# Fitting a nanobody to a helix and strand surface of thioredoxin

A surface that mixes aromatic and aliphatic side chains with charged groups poses a double problem: a binder must cover the nonpolar parts closely while leaving the polar parts paired or in water. The site considered here is such a surface, formed by helices, strands and loops of a thioredoxin from Pontimonas, and the binder is a nanobody (VHH). All structures and outcomes below are computed, so they are plausible predictions that no measurement has verified.

Target sequence: MPVTITLIGKPGCHLCDDARAVIAEVADDALDVEFDEVSLDDNPLWSELYGELIPVVLVNGKELAHWRVDKKELSHAVNTALAEAS

Starting nanobody: EVQLVESGGGLVQPGGSLRLSCTTSTSSYILKVAGWYRQAPGKQRELVASIDSDGKTDYADSMKGRFTISRDNARNTVFLEMNNLTTEDTAVYYCNALFADGDGTIVVYWGQGTQVTVSS

In silico complex, binder last:
Amino acid sequence: MPVTITLIGKPGCHLCDDARAVIAEVADDALDVEFDEVSLDDNPLWSELYGELIPVVLVNGKELAHWRVDKKELSHAVNTALAEAS
Amino acid sequence: EVQLVESGGGLVQPGGSLRLSCTTSTSSYILKVAGWYRQAPGKQRELVASIDSDGKTDYADSMKGRFTISRDNARNTVFLEMNNLTTEDTAVYYCNALFADGDGTIVVYWGQGTQVTVSS
Repeated sequence: MPVTITLIGKPGCHLCDDARAVIAEVADDALDVEFDEVSLDDNPLWSELYGELIPVVLVNGKELAHWRVDKKELSHAVNTALAEAS
Repeated sequence: EVQLVESGGGLVQPGGSLRLSCTTSTSSYILKVAGWYRQAPGKQRELVASIDSDGKTDYADSMKGRFTISRDNARNTVFLEMNNLTTEDTAVYYCNALFADGDGTIVVYWGQGTQVTVSS
């Protein structure tokens, strides 16, 4: 069962671009990892609640970090989730 | 753990109506926003409607008064009433919910989806 990394962000967001780069590196190093992005531009009610916290990075639906995400932390969370899915 | 269970999909003729239901099962998370999304074959998943904990709603422009989102807090259930359906509404409809835990950590879950098919 694949592990999903989700980014809540928006276009034109510099910190979101940084987070996407970290996510790409982690996903490239692992099997059975999927990436999903949810844009606040498309979700006004989410934007009202969490517009100042983006980017938010989630692993299997649960927030791991917001604003900045550390590669080692994300890799660990993903590998832990992969082990639990087996 | 959170589970979202959709029901109410099916086959309906053009002009018909359906009501979708999404029941949440959690004791530790607080629902902040729930919504319905749909995905037709070969297309991107798109927002249909969302509703927050205060009852404020948002609808995609293309749903223009044909669809109504509502909720029953006592039953932890969110509804999508769909009227005047056309073949263009054929898709898998997914329930989605954004929660917070006691520390304010964001939690997001999707249902498995329910098929809606509009065909004469």

Residues are numbered sequentially along each chain, without an antibody numbering scheme. At the start, binder Val33 in CDR1 lies against target Leu45 and Trp46, and binder Lys56 in CDR2 forms a salt bridge with target Glu48. CDR3 reaches from target Trp46 and Tyr50 to the strand carrying Lys62 and Glu63. Each design mutates the template, meaning the best nanobody so far, and is compared with it.

## Leu98→Tyr + Thr105→Asp

With Leu98→Tyr + Thr105→Asp, both in CDR3, the nanobody is far less likely to bind, by the model. In the template, Leu98 rests on target Trp46 and Tyr50, and Thr105 on target Lys62 and Glu63. The mutant cannot be placed reliably, so its contacts are unknown. Tyrosine may be too bulky beside the target's rings, but the mutations cannot be judged separately.

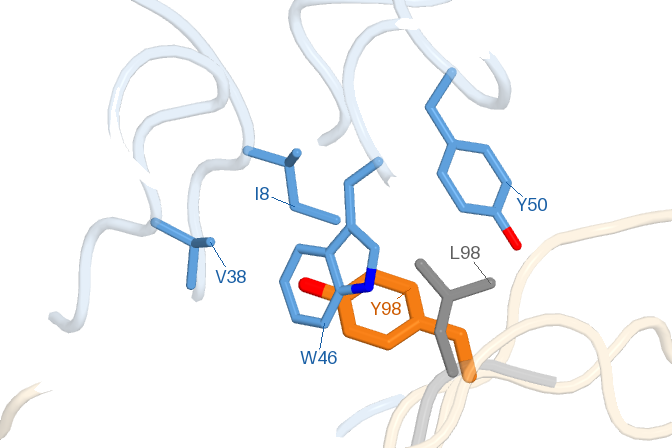
Leu98→Tyr near target Trp46 and Tyr50, with the old side chain in gray, the new one in orange and target residues in blue. Dashes in these pictures mark polar contacts in a single prediction; the text follows the consensus of the predictions, so the two can differ.

## Ile106→Val

The CDR3 mutation Ile106→Val underperforms in silico. Isoleucine touches target Tyr50, Val56 and Glu63, and its backbone hydrogen-bonds to Glu63. Valine, one carbon smaller, keeps the hydrogen bonds but no longer reaches Val56, which suggests that nonpolar reach matters here.

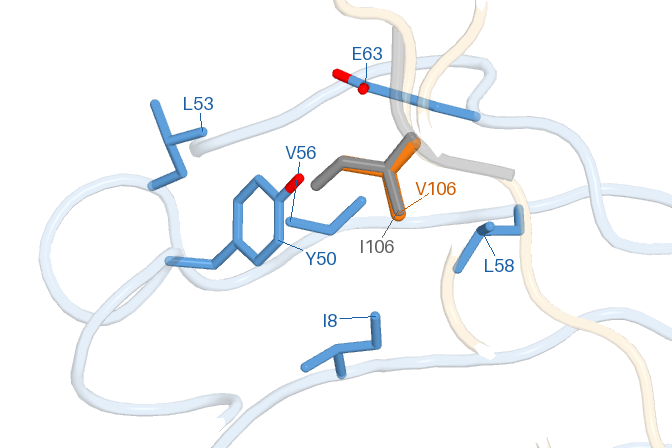
Ile106→Val among target Tyr50, Leu53, Val56 and Glu63.

## Thr105→Val + Val108→Leu

The predicted effect of Thr105→Val + Val108→Leu in CDR3 is positive, and this design becomes the template. Val105 replaces a hydroxyl with a methyl and stays against target Lys62 and Glu63. Leu108 retains the contact with target Trp46 and the backbone hydrogen bond to Gly61, but gives up target Leu58. Leucine may fit the tryptophan ring better, although the contacts do not explain the gain or assign it to either mutation.

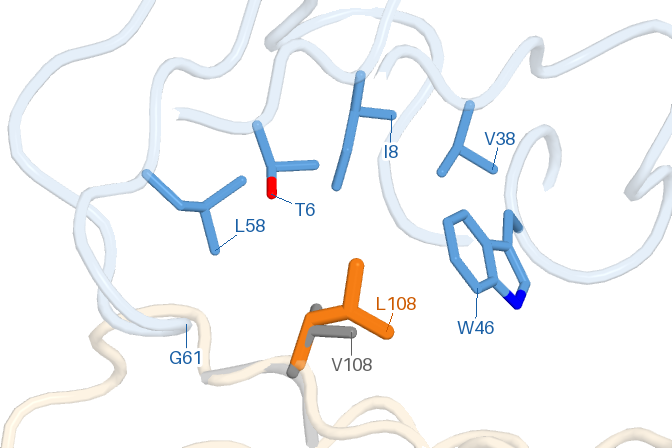
Val108→Leu beside target Trp46, Leu58 and Gly61.

## Ile106→Phe + Leu108→Phe

Ile106→Phe + Leu108→Phe underperforms by a wide margin in silico. Both rings extend the existing contacts: Phe106 adds target Leu53, and Phe108 adds target Thr6, Ile8 and Val38. Elsewhere, binder Ser50 and Trp110 gain hydrogen bonds to target Asn43 and Asp36, respectively, while binder Tyr37 stops packing against Asn43. These wider changes suggest that the added bulk shifts the nanobody, so touching more of the target need not mean fitting it better.

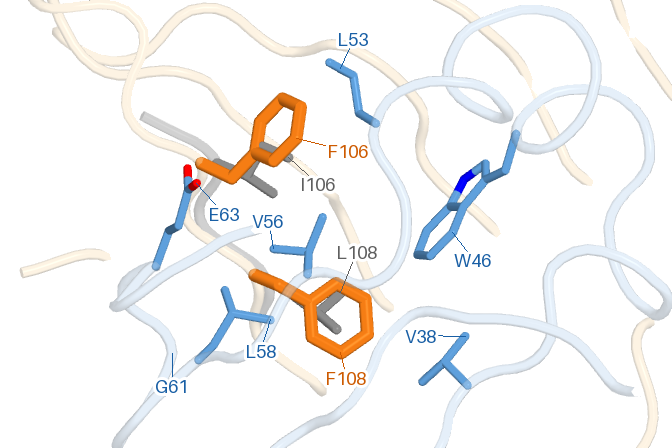
Ile106→Phe + Leu108→Phe with target Val38, Trp46, Leu53 and Val56.

## Ser50→Ile + Ile51→Val

For Ser50→Ile + Ile51→Val in CDR2, the predicted effect is strongly negative. Both original residues only graze target Leu45, and the mutant has no dependable modelled placement. A large branched side chain may not fit where serine sits, or shortening residue 51 may disturb the nanobody's own packing.

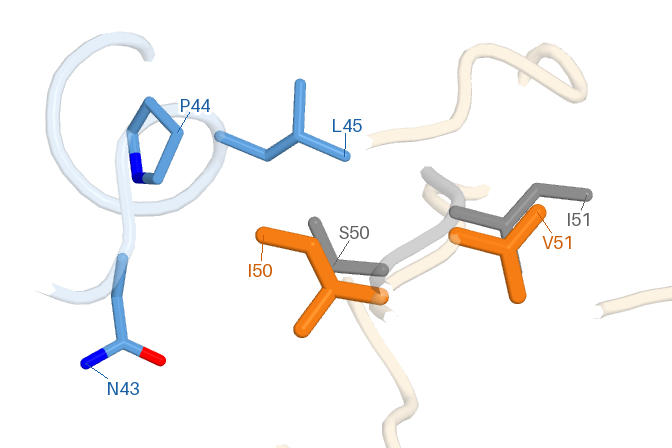
Ser50→Ile + Ile51→Val near target Asn43, Pro44 and Leu45.

## Val105→Glu

Val105→Glu makes the nanobody more likely to bind, by the model, and is carried forward. Valine touches target Lys62 and Glu63, whereas glutamate keeps only Glu63 and brings a like charge close to it. Binder Ile106 also loses its packing against that residue. The contacts do not account for the improvement, though a polar side chain may suit these charged surroundings better than valine.

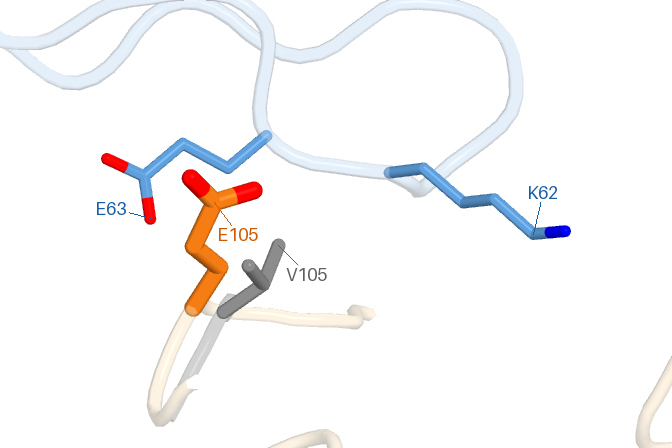
Val105→Glu beside target Lys62 and Glu63.

## Ser50→Asp + Tyr109→Asp

The design carrying Ser50→Asp + Tyr109→Asp greatly underperforms in silico. Ser50 lightly brushes target Asn43 and Leu45, while Asp50 presses against Leu45. In CDR3, Tyr109 has a marginal contact with target Lys62, and Asp109 has no stable partner on the target. A carboxylate against leucine could be costly to desolvate, and extra negative charge may be unwelcome on this acidic target.

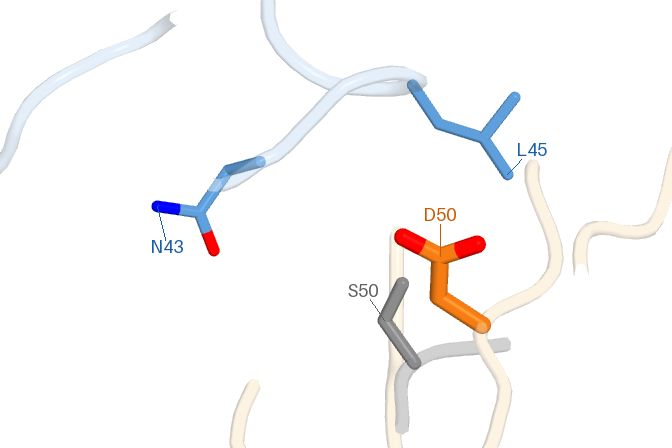
Ser50→Asp next to target Asn43 and Leu45.

## Glu105→Asp + Val107→Leu

The predicted effect of Glu105→Asp + Val107→Leu is roughly neutral, and the template is kept. Aspartate preserves both the contact with target Glu63 and the proximity of like charges. Val107, also in CDR3, only skims target Gly61, while Leu107 lies against target Lys62. Both mutations conserve side-chain chemistry, which may explain why the pair is tolerated.

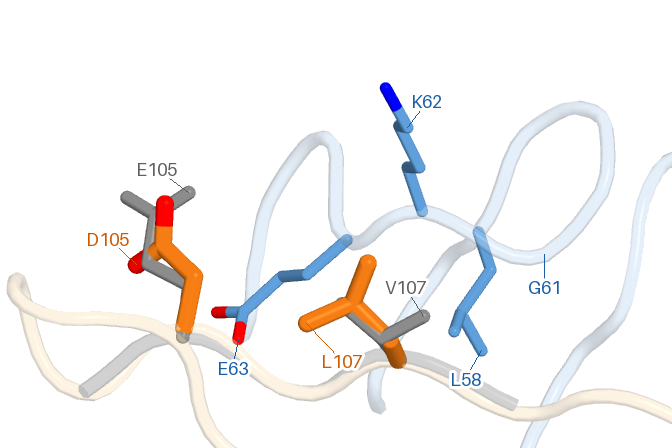
Glu105→Asp + Val107→Leu along target Gly61, Lys62 and Glu63.

## Asn96→Asp

By the model, Asn96→Asp at the base of CDR3 leaves the nanobody much less likely to bind. Either residue makes only slight contact with target Trp46, but the loop's other contacts change. Binder Leu98 and Ile106 gain target Leu49, and binder Leu108 gains Leu58. Meanwhile, Ile106 loses target Val56 and its backbone pairing with Glu63, and binder Glu105 no longer packs against Glu63. Since the side chain hardly changes size, the likely cause is its new charge or lost hydrogen-bond donor unsettling the loop.

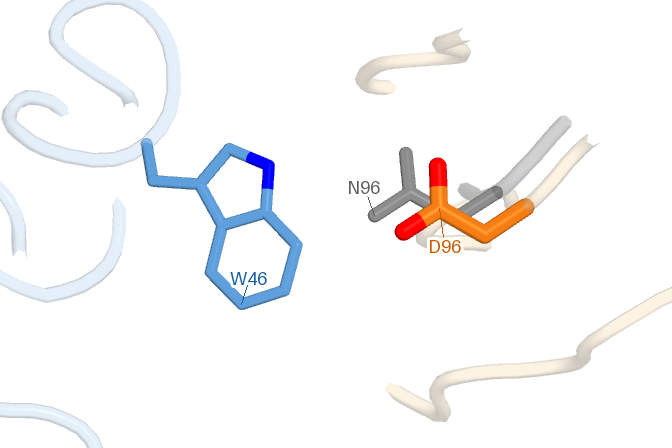
Asn96→Asp near target Trp46.

## Ser50→Gly + Leu98→Val

Ser50→Gly + Leu98→Val has a large negative predicted effect. The template's Ser50 is at the fringe of target Asn43 and Leu45, whereas Leu98 sits directly on target Trp46 and Tyr50. No reliable complex emerges for the mutant. Valine may be too short to cover those rings, though this design does not isolate it.

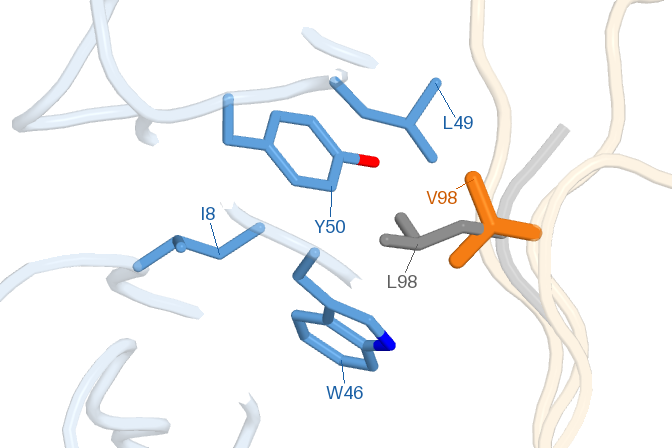
Leu98→Val with target Trp46, Leu49 and Tyr50.

## Leu108→Gly

In silico, Leu108→Gly underperforms severely. Leucine lies against target Trp46 and pairs its backbone with Gly61, and without it the model finds no convincing arrangement. Glycine probably both removes nonpolar cover and loosens the backbone that makes this hydrogen bond.

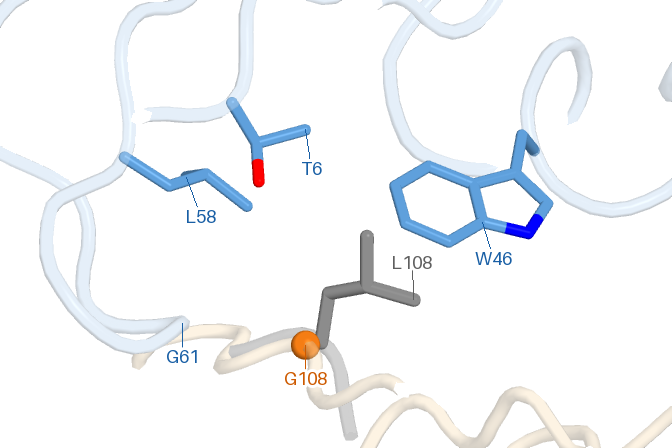
Leu108→Gly beside target Trp46, Leu58 and Gly61.

## Phe99→Ile + Ile106→Gln

A nanobody with Phe99→Ile + Ile106→Gln in CDR3 is far less likely to bind, by the model. Residue 99 loses its faint contact with target Tyr50. Gln106 merely brushes target Tyr50 and Gly61, without isoleucine's contact with Val56 or hydrogen bonds to Glu63. Binder Glu105 also leaves Glu63, while binder Val107 settles on target Gly61 and Lys62, and binder Leu108 on Leu58. A polar amide in a nonpolar recess plausibly displaces the loop, although Ile99 may contribute.

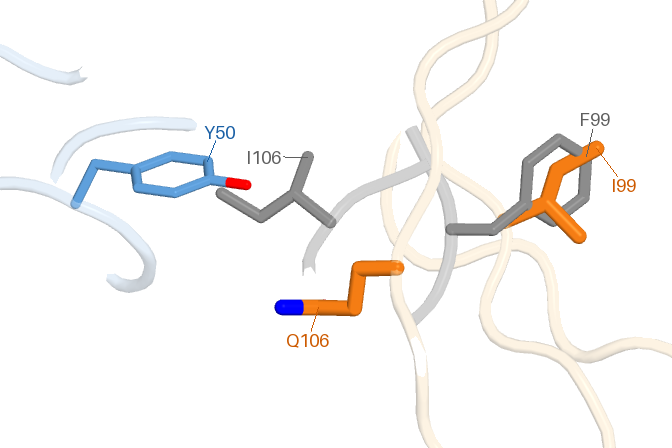
Phe99→Ile + Ile106→Gln near target Tyr50, with the old binder superimposed on the new pose.

## Ser50→Gly + Glu105→Gly

Ser50→Gly + Glu105→Gly performs about as well as the template in silico and is not adopted. Gly50 keeps a light touch on target Leu45 but not Asn43, and the contact of residue 105 with target Glu63 becomes marginal. Neither side chain appears essential. The tolerance of Gly50 here also points to Leu98→Val as the likelier cause of the loss in that earlier pair.

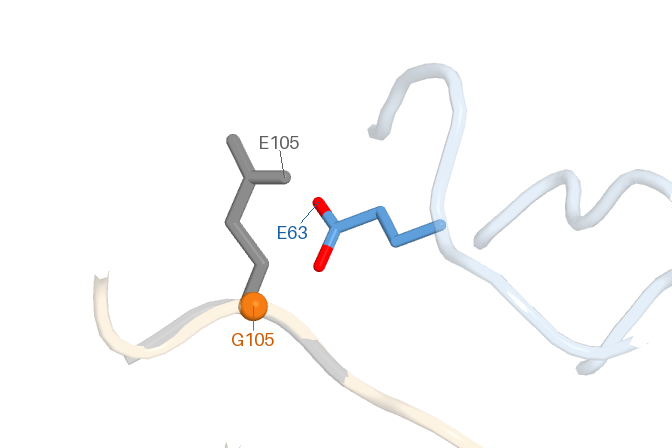
Glu105→Gly beside target Glu63.

## Val33→Ile + Ile106→Leu

Val33→Ile + Ile106→Leu outperforms the template in silico and replaces it. In CDR1, Ile33 keeps target Leu45 and Trp46 and extends to Leu49. Leu106 keeps target Tyr50, Val56 and the hydrogen bonds to Glu63, and adds Leu53. The charge of binder Glu105 is also no longer close to that of Glu63. Modestly wider nonpolar coverage with intact backbone pairing is a reasonable explanation, but neither mutation can take the credit alone.

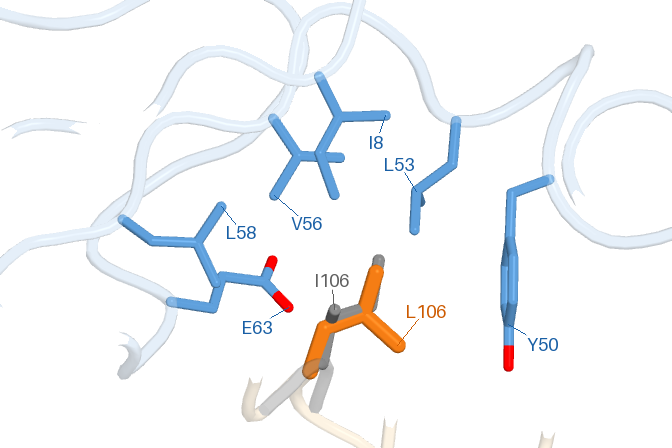
Ile106→Leu among target Tyr50, Leu53, Val56 and Glu63.

## Leu108→Ile

The predicted effect of Leu108→Ile is strongly negative. Isoleucine retains target Trp46 and the hydrogen bond to Gly61, and adds Leu58. However, binder Leu106 trades target Leu53 and Val56 for packing against Glu63. Branching next to the backbone may draw the loop out of position, a reading consistent with the earlier gain when valine, branched in the same way, gives way to leucine.

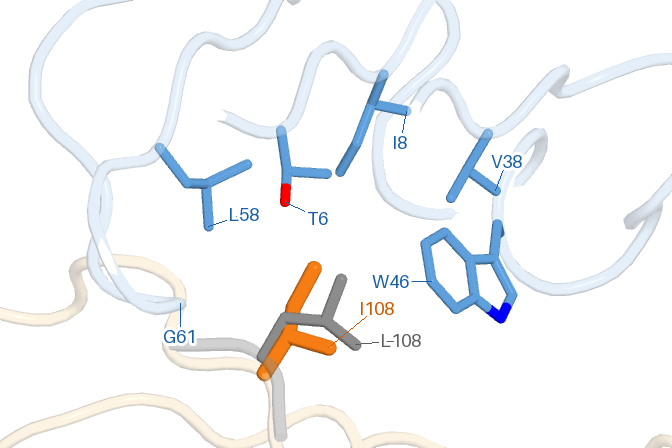
Leu108→Ile with target Trp46, Leu58 and Gly61.

## Asn96→Val + Leu98→Phe

Asn96→Val + Leu98→Phe makes binding much less likely, by the model. In the template, Asn96 grazes target Trp46 and Leu98 covers Trp46 and Tyr50, but the mutant's placement is too uncertain for comparison. Phenylalanine may crowd these rings, as proposed for tyrosine, or valine may remove polar support from the base of the loop.

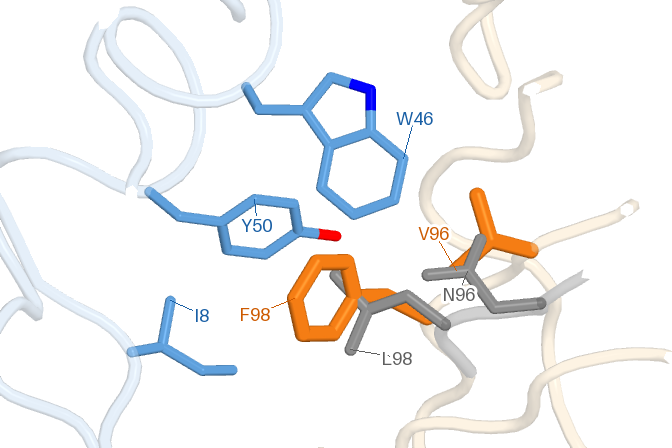
Asn96→Val + Leu98→Phe near target Ile8, Trp46 and Tyr50.

## Glu105→Lys + Val107→Asp

With Glu105→Lys + Val107→Asp, the design underperforms heavily in silico. Lys105 touches target Glu63 as glutamate does, without forming a salt bridge. Where Val107 only skims target Gly61 and Lys62, Asp107 forms a salt bridge with Lys62, and binder Tyr109 gains a hydrogen bond to the same lysine. Binder Leu106, however, loses target Leu53. The new polar contacts may be worth too little in water to offset the disturbed nonpolar fit.

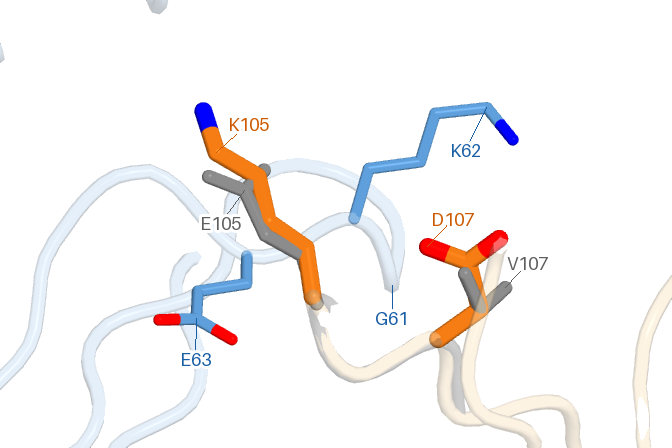
Glu105→Lys + Val107→Asp along target Gly61, Lys62 and Glu63.

## Val33→Ile + Thr105→Glu + Ile106→Leu + Val108→Leu

The best design overall carries these mutations relative to the starting nanobody. It is far more likely to bind than the start, by the model, and its interface is predicted with confidence.

Final nanobody: EVQLVESGGGLVQPGGSLRLSCTTSTSSYILKIAGWYRQAPGKQRELVASIDSDGKTDYADSMKGRFTISRDNARNTVFLEMNNLTTEDTAVYYCNALFADGDGELVLYWGQGTQVTVSS

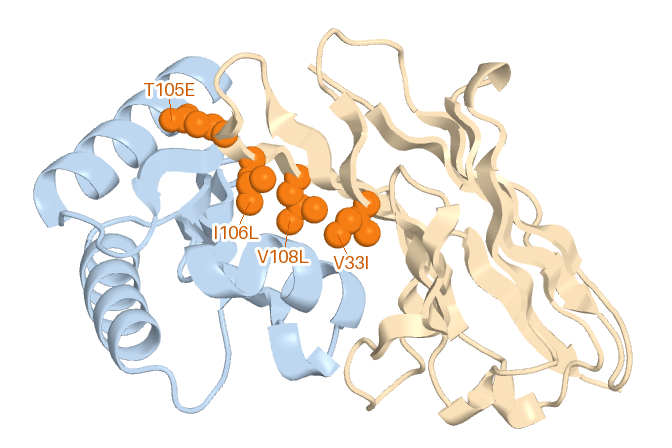
The final complex, with the target in pale blue, the binder in pale orange and side chains that differ from the start as orange spheres.

The predictions favor closely sized aliphatic side chains at the center of the interface. Binder Ile33 covers target Leu45, Trp46 and Leu49, and binder Leu98 covers Trp46 and Tyr50. Binder Leu106 reaches target Tyr50, Leu53 and Val56, and binder Leu108 lies on Trp46, while their backbones pair with target Glu63 and Gly61, respectively.

Around this center, framework Tyr37 hydrogen-bonds to target Asn43, binder Arg45 and Lys56 form salt bridges with target Asp36 and Glu48, and binder Asp58 rests on target Pro44 and Leu45, although no mutation tests these positions. Binder position 105 is comparatively permissive: glutamate is favored over valine, and aspartate and glycine each appear in a neutral pair.

The predictions argue directly against aspartate at binder position 96, valine at 106, and glycine or isoleucine at 108. Paired mutations add less certain warnings against aromatic rings at 98, 106 and 108, valine at 98, glutamine at 106, and isoleucine or aspartate at 50. Above all, they favor keeping the CDR3 leucines seated and the backbone paired over adding contacts that disturb this fit.